# A minibinder for a Mesorhizobium response regulator

The target is a response regulator transcription factor from an unclassified Mesorhizobium, possibly a single domain of it.

Target sequence: MGRIQGRLRHPTVCSDREIECLKWYARGEKVKRTAEILSLSPRTVRFHLDLARAKLGAKSLAHAVAIAAERGLFFQRLF

Starting binder: SDEAAERLKSIIKTNLKALEDAGDDDDTTRRAKRALRRILEALESTSPSTIRSRRERVRSGGASKPESPRDRAIEEAIYLLLN

Here is the predicted structure of the unmutated complex.
């Protein structure tokens, strides 16, 4: 299903919070644990992960991690 | 010990395995796998002491523009470990 991953919906840059959630996912942390670490609800973490995935044009979170790493988004602290 | 270097490799391997397990064979997935493999290869060909030194430099705010694609791959992986 490509409609949720449509390019027209999210052509913009990921927010700092979205990248942070994706970083914890890349480390192997589950949503509930990421929520505890970041002092967010699990629903909010899932929302940030879904938005990051969509903005990156990824089919899955693992795909999103690879795209983010390729684009250097994990080391762009102030960019 | 070399715990940091092994943890970086484990993170990359886990994400590569997730892409492999999904079984997709489109261009976007193939490119994603190649990106992670490049990072893993750079980590595997770099001494643990070099990885520790670069991680410490990044943590202290002394990171600078990577001079080569291999250095860039290592630094990208290191940022996955920073809080």
């Amino acid at each position: 299903m490509g409609r949720i991953q449509g390019r027209l919906r999210h052509p913009t840059v990921c927010s700092d919070r979205e990248i942070e959630c994706l970083k914890w996912y890349a480390r192997g942390e589950k949503v509930k644990r990421t929520a505890e670490i970041l002092s967010l609800s699990p629903r909010t973490v899932r929302f940030h992960l879904d938005l990051a995935r969509a903005k990156l044009g990824a089919k899955s979170l693992a795909h999103a991690v690879a795209i983010a790493a390729e684009r250097g988004l994990f080391f762009q602290r102030l960019f | 010990s070399d715990e940091a270097a092994e943890r970086l490799k484990s993170i990359i391997k886990t994400n590569l395995k997730a892409l492999e397990d999904a079984g997709d064979d489109d261009d976007t997935t193939r490119r994603a796998k190649r990106a992670l493999r490049r990072i893993l290869e750079a980590l595997e060909s770099t001494s643990p002491s070099t990885i520790r030194s670069r991680r410490e430099r990044v943590r202290s705010g002394g990171a600078s523009k990577p001079e080569s694609p291999r250095d860039r791959a290592i630094e990208e992986a290191i940022y996955l470990l920073l809080n």

Every structure and binding effect described here is computed, not measured.

## Around the target's R27 and F75

Does predicted binding go up, go down or stay flat after I11T and T28S? Up, by a large margin, and this variant becomes the current lead. In the binder's helix 1, I11 rests against the target's R27, while the smaller, polar T11 meets both R27 and G28. Position 28, in helix 2, gives up its faint contact with the target's H63. The binder's R7 gains a salt bridge to the target's E29, and D26 loses one to the target's K59. Threonine may fit the polar surroundings better, but neither replacement can take the credit alone.

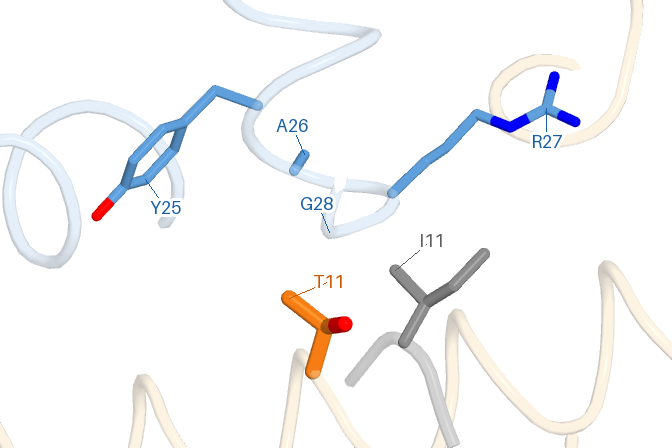
I11T beside the target's R27 and G28, with the old side chain gray, the new one orange and target residues blue. Each close-up shows one of several predicted models, with close polar atoms joined by dashes; only those that persist from model to model count as bonds in the text.

Would the L81A variant be a stronger or a weaker candidate? Much weaker, the prediction says. L81, in helix 4, makes a backbone hydrogen bond to the target's R27, which alanine only grazes. The binder's L82 also loses its backbone bond to the target's K23. Alanine has the same backbone atoms, so the leucine side chain probably helps position this end of the binder.

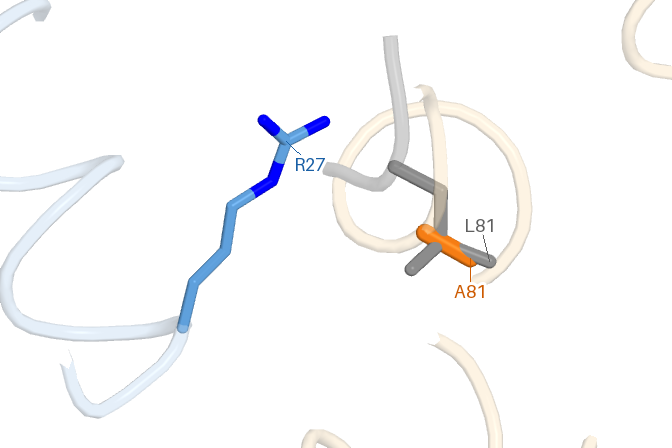
L81A next to the target's R27.

Which way do R7Y and Y79F together shift predicted affinity? Steeply downward. Tyrosine at binder position 7 has no positive charge to pair with the target's E29 and makes no lasting contact. In helix 4, Y79 lies against the target's F75, but phenylalanine only brushes the target's K23. The whole pose moves, and either replacement could be responsible.

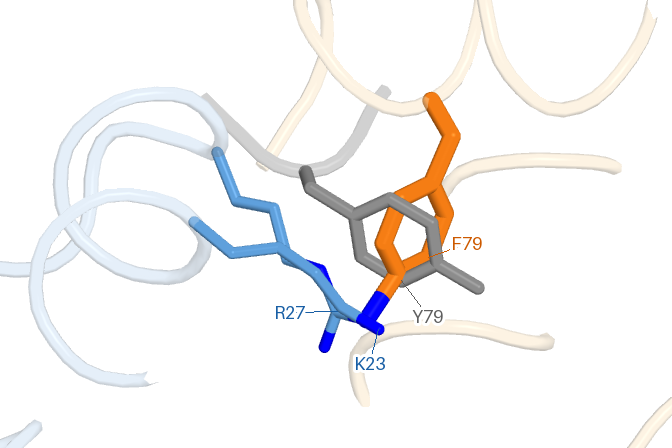
Y79F near the target's K23 and R27, with the old binder laid onto the new pose.

Does Y79W compromise recognition of the target? No, predicted recognition is about the same, and the current lead keeps Y79. Tryptophan retains the contact with the target's F75 and extends to R77 and L78. There seems to be room for a larger ring, but no reward for it.

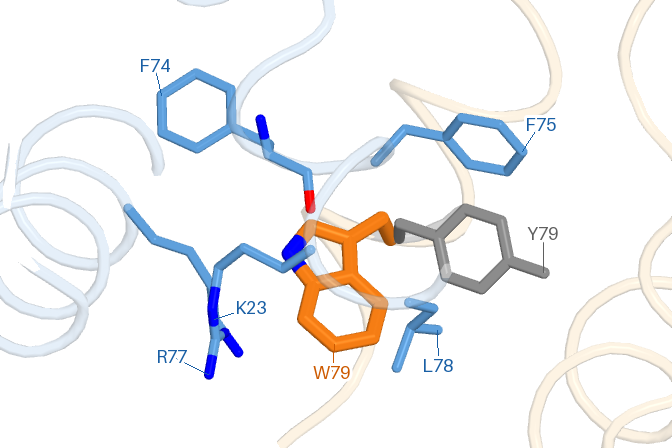
Y79W among the target's F75, R77 and L78.

## Along the binder's helices

Is predicted binding up, down or flat after R31I? Far down. R31, in helix 2, both leans on the target's E70 and forms a salt bridge with it. Isoleucine keeps the touch but leaves the carboxylate without that partner, which suggests that charge is what matters here.

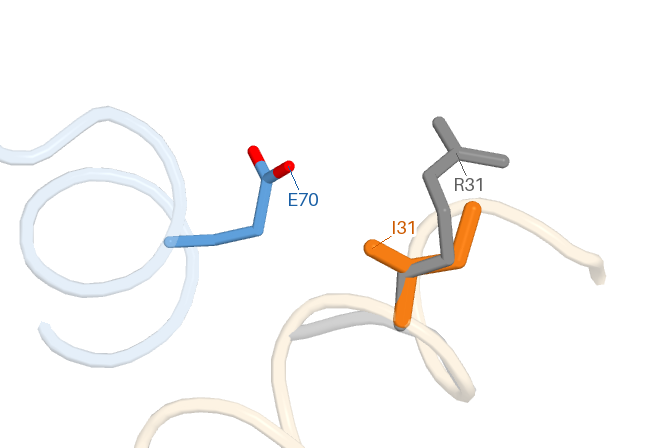
R31I facing the target's E70.

Does L8I make a stronger or a weaker candidate? A much weaker one in the model. L8, in helix 1, sits against the target's R27, whereas isoleucine hardly reaches it. The binder's L81 and L82 also lose their backbone bonds to the target's R27 and K23. Branching closer to the backbone may disturb the fit of this whole region.

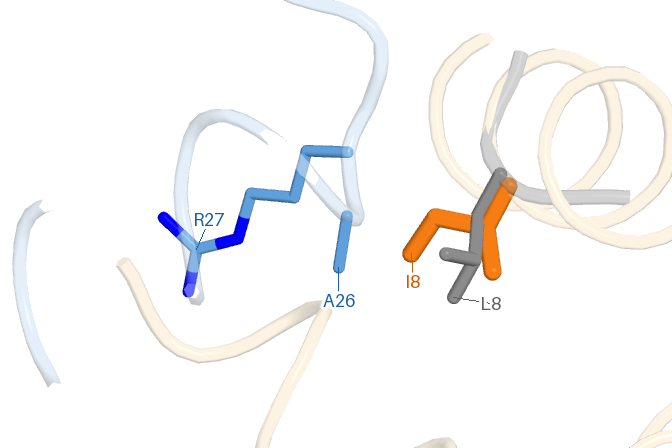
L8I near the target's A26 and R27.

In which direction does E76L move affinity? Predicted affinity drops sharply. E76, in helix 4, touches the target's G72 and F75 and hydrogen-bonds to the F75 backbone. Leucine contacts the target's A69, F74 and F75 but cannot make that bond, and the binder's L82 loses its bond to the target's K23. A bulky, wholly nonpolar side chain seems ill suited here, despite the aromatic neighbors.

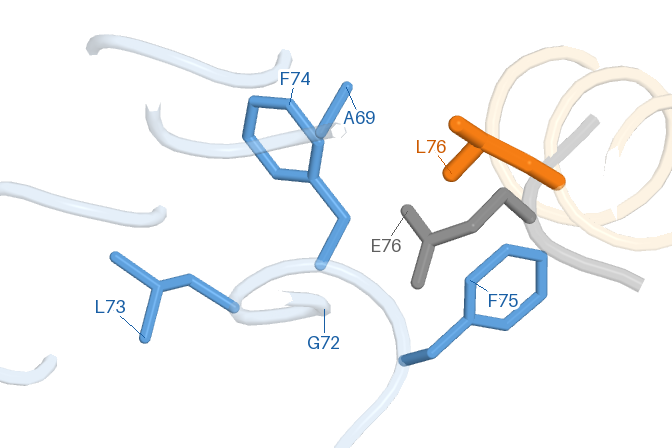
E76L beside the target's A69, F74 and F75.

Do D24R and A32W together compromise recognition? Yes, predicted recognition suffers badly. In the current lead, the binder's loop residue D24 forms a salt bridge with the target's K59, and A32, in helix 2, nestles against the target's A66 and I67. The variant cannot be placed on the target with confidence. Charge repulsion at 24 and crowding at 32 are both plausible causes.

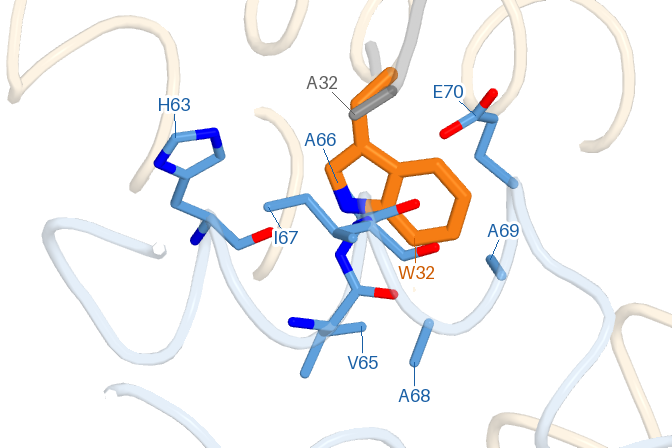
A32W by the target's A66 and I67, with the variant laid onto the earlier design's pose.

Up, down or flat: what is predicted for binding after N15V? Down, by a lot. Asparagine and valine at this helix 1 position both touch the target's A62, and the binder even adds contacts from T11 to the target's A26 and from P66 to the target's F75. The contacts do not explain the drop.

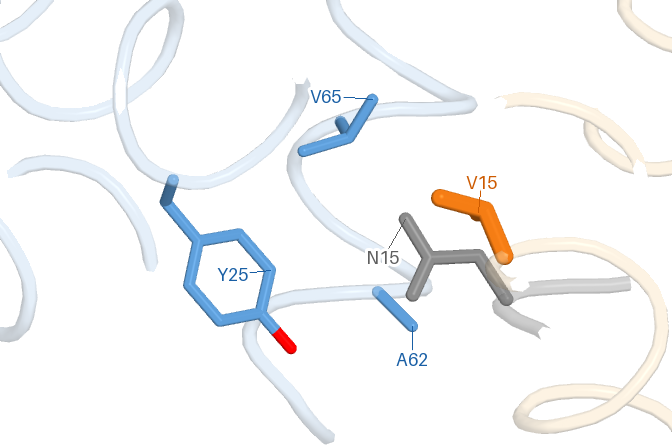
N15V next to the target's A62.

Would a variant with T11I and L19V be stronger or weaker? Weaker, by prediction. In helix 1, I11 keeps the target's R27 but loses G28, and the shorter V19 keeps the target's A62 but loses H63. The salt bridge from the binder's R7 to the target's E29 disappears too. This agrees with a preference for T11, though shortening L19 could also account for the loss.

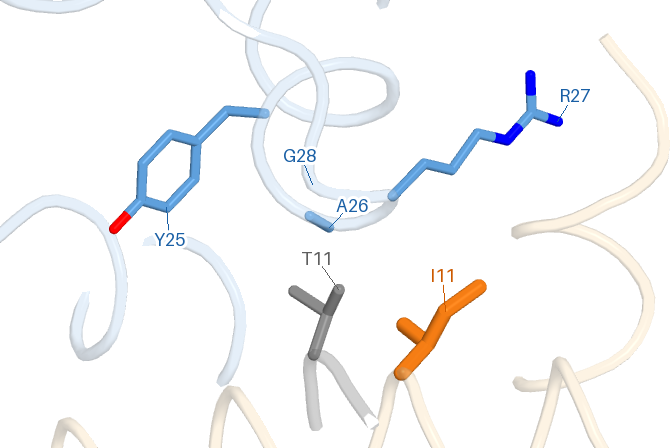
T11I beside the target's R27 and G28.

## Helix 2 and the target's H63–E70 stretch

Which way does T29W push affinity? Neither way; predicted affinity is essentially unchanged, and T29 stays. The binder's threonine hydrogen-bonds to the target's H63, while tryptophan rests against it instead. The broad ring may make up for the missing bond.

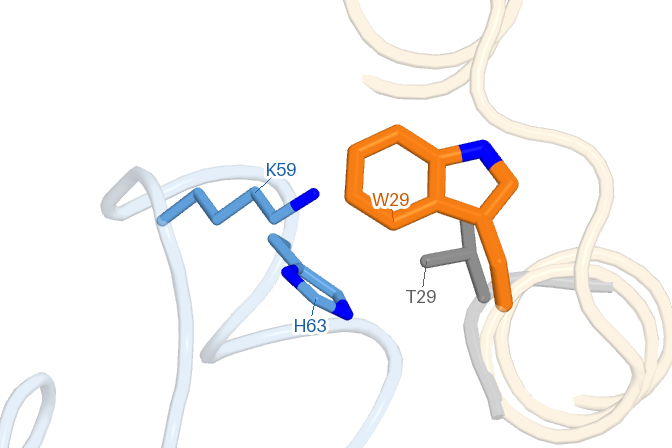
T29W near the target's K59 and H63.

Does A32K compromise recognition? Yes, severely, according to the prediction. The snug contact of alanine with the target's A66 and I67 gives way to a complex with no reliable placement. Lysine is the only replacement in this variant, so the site probably cannot accommodate a long, charged side chain.

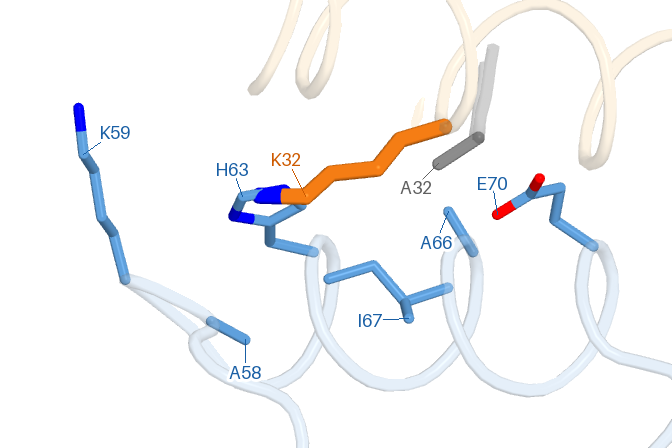
A32K by the target's A66, I67 and E70, with the variant laid onto the earlier design's pose.

Does predicted binding rise, fall or stay flat after T29V? It stays flat, and the current lead is kept. Valine has nearly the shape of threonine and touches the target's H63 without bonding to it, while the binder's S28 picks up a hydrogen bond to that histidine. The bond from position 29 appears dispensable.

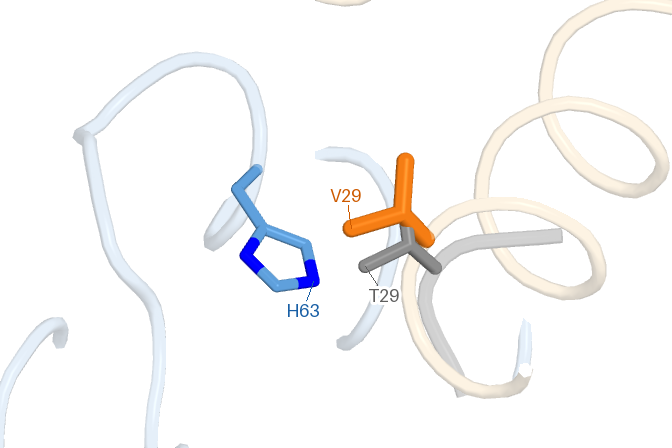
T29V against the target's H63.

Is A32G a stronger or a weaker candidate? Stronger in the model, and it becomes the current lead. Without alanine's methyl group, position 32 only skims the target's A66, I67 and E70. The binder's S28 now bonds to the target's H63 and contacts I67, although L81 loses its backbone bond to the target's R27. Glycine usually destabilizes a helix, but here it may let the two helices settle more closely.

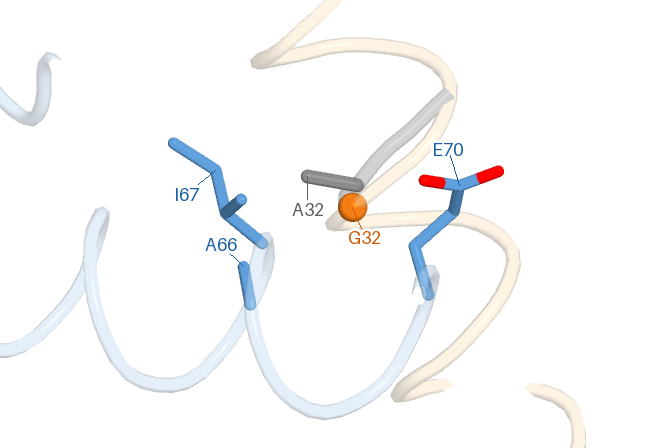
A32G opposite the target's A66, I67 and E70.

## The target's aromatic patch and the interface edges

In which direction does E76T shift affinity? Upward, as computed, and this variant takes over as the current lead. E76 lies against the target's F75, whereas the shorter threonine meets F74. The binder's Y79 also moves from the target's F75 to F74 and K23. A compact polar residue seems to let helix 4 seat better.

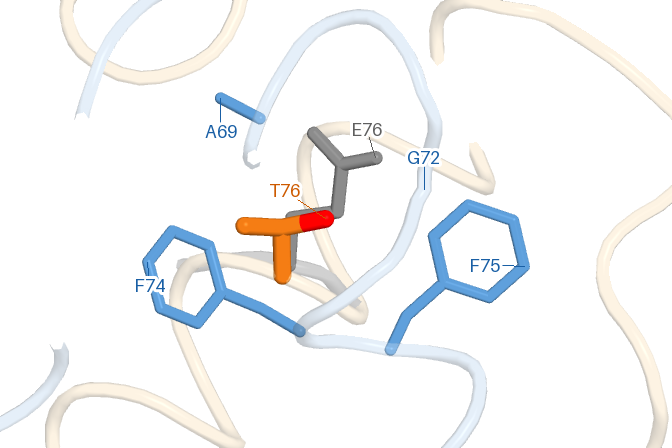
E76T near the target's F74 and F75.

Do R72E and E75A compromise recognition? No, predicted recognition improves, and both pass into the current lead. In helix 4, position 72 touches the target's F75 as either arginine or glutamate. The binder's E75 only grazes the target's F75 and L78, while A75 sits against that phenylalanine. A methyl group may suit the ring better than a carboxylate, but the two replacements are not tested separately.

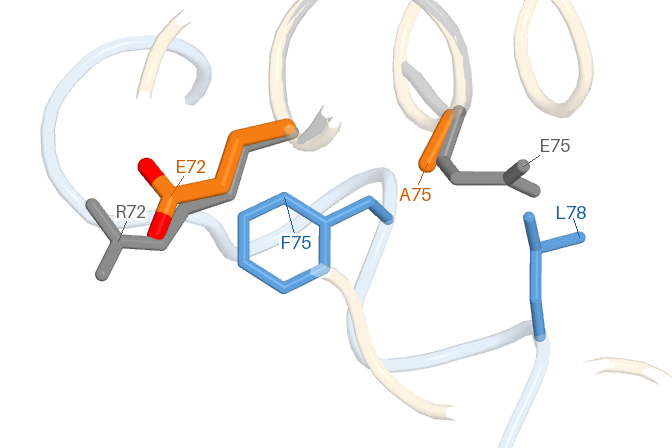
E75A and R72E near the target's F75 and L78.

Is predicted binding up, down or flat after T76W? Down, heavily. Tryptophan trades threonine's contact with the target's F74 for A69 and F75. The binder's L8 and L81 lose their hold on the target's R27, and R7 loses a bond to the target's G28 backbone. As with leucine, hydrophobic bulk at 76 seems to unsettle contacts farther away.

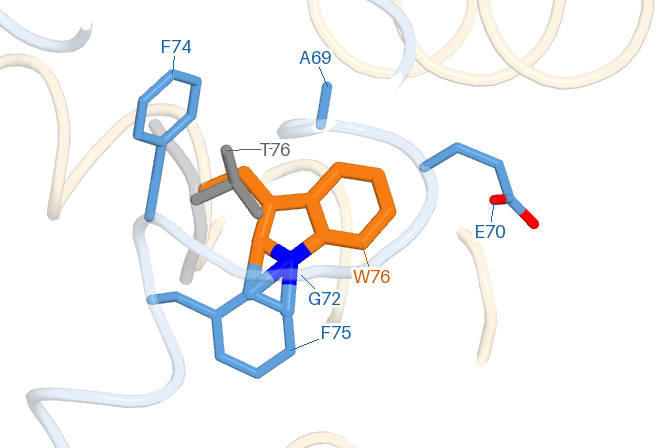
T76W among the target's A69, F74 and F75.

Would N15V with D27E make a stronger or a weaker candidate? Neither; it is predicted to be equivalent, so the current lead stands. V15 touches the target's A62 as asparagine does, and neither acid at position 27, in helix 2, makes lasting target contact. The earlier penalty for N15V is absent, perhaps because of D27E or the replacements adopted since; the contacts do not say.

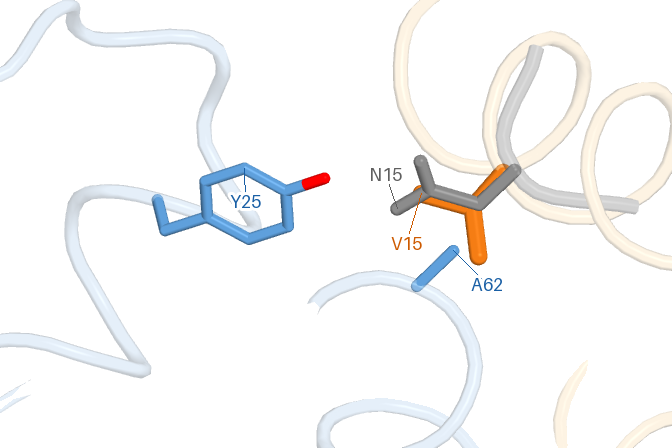
N15V near the target's Y25 and A62.

Which way does S64P shift affinity? Predicted affinity hardly moves, and S64 is kept. Serine and proline in this binder loop both just brush the target's F79, so stiffening this peripheral position appears to matter little.

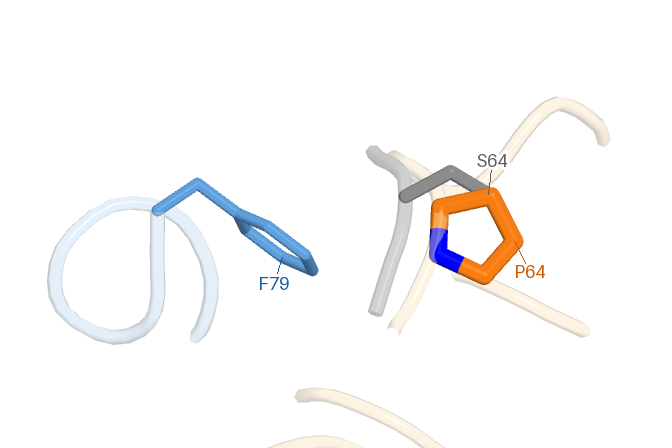
S64P beside the target's F79.

## What this target wants

The best design overall carries I11T, T28S, A32G, R72E, E75A and E76T. It is predicted to bind far better than the starting binder, with a confidently modelled interface.

Final binder: SDEAAERLKSTIKTNLKALEDAGDDDDSTRRGKRALRRILEALESTSPSTIRSRRERVRSGGASKPESPRDEAIATAIYLLLN

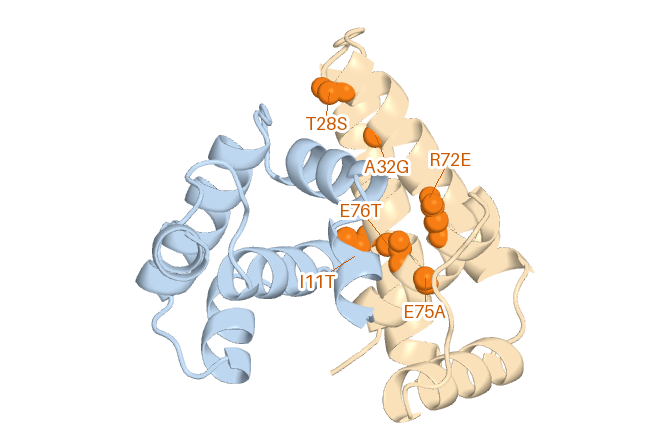
The final complex, with the target pale blue, the binder pale orange and side chains that differ from the start as orange spheres.

Around the target's K23 and R27–E29, the predictions favor leucine at binder positions 8 and 81, with the backbone of residues 80–82 available for hydrogen bonds. They also lean toward R7 and T11, though those positions only change in paired replacements.

Along the target's A62–E70 helix, they favor glycine at binder position 32 and a positive R31 opposite the target's E70. The binder's L19 and L36 supply nonpolar contact, and its D24 and D26 pair with the target's K59, but none of these is tested alone. Binder position 29 accepts threonine, valine or tryptophan, and N15 is the safer choice at 15.

At the target's F74 and F75, the predictions favor a small polar residue at binder position 76, tyrosine or tryptophan at 79, and the E72 and A75 pair.

They disfavor long side chains at binder position 32, large hydrophobic ones at 76, loss of the charge at 31, and reshaping or trimming the leucines at 8 and 81. On this target, the modelled gains come with smaller side chains, and added bulk brings none.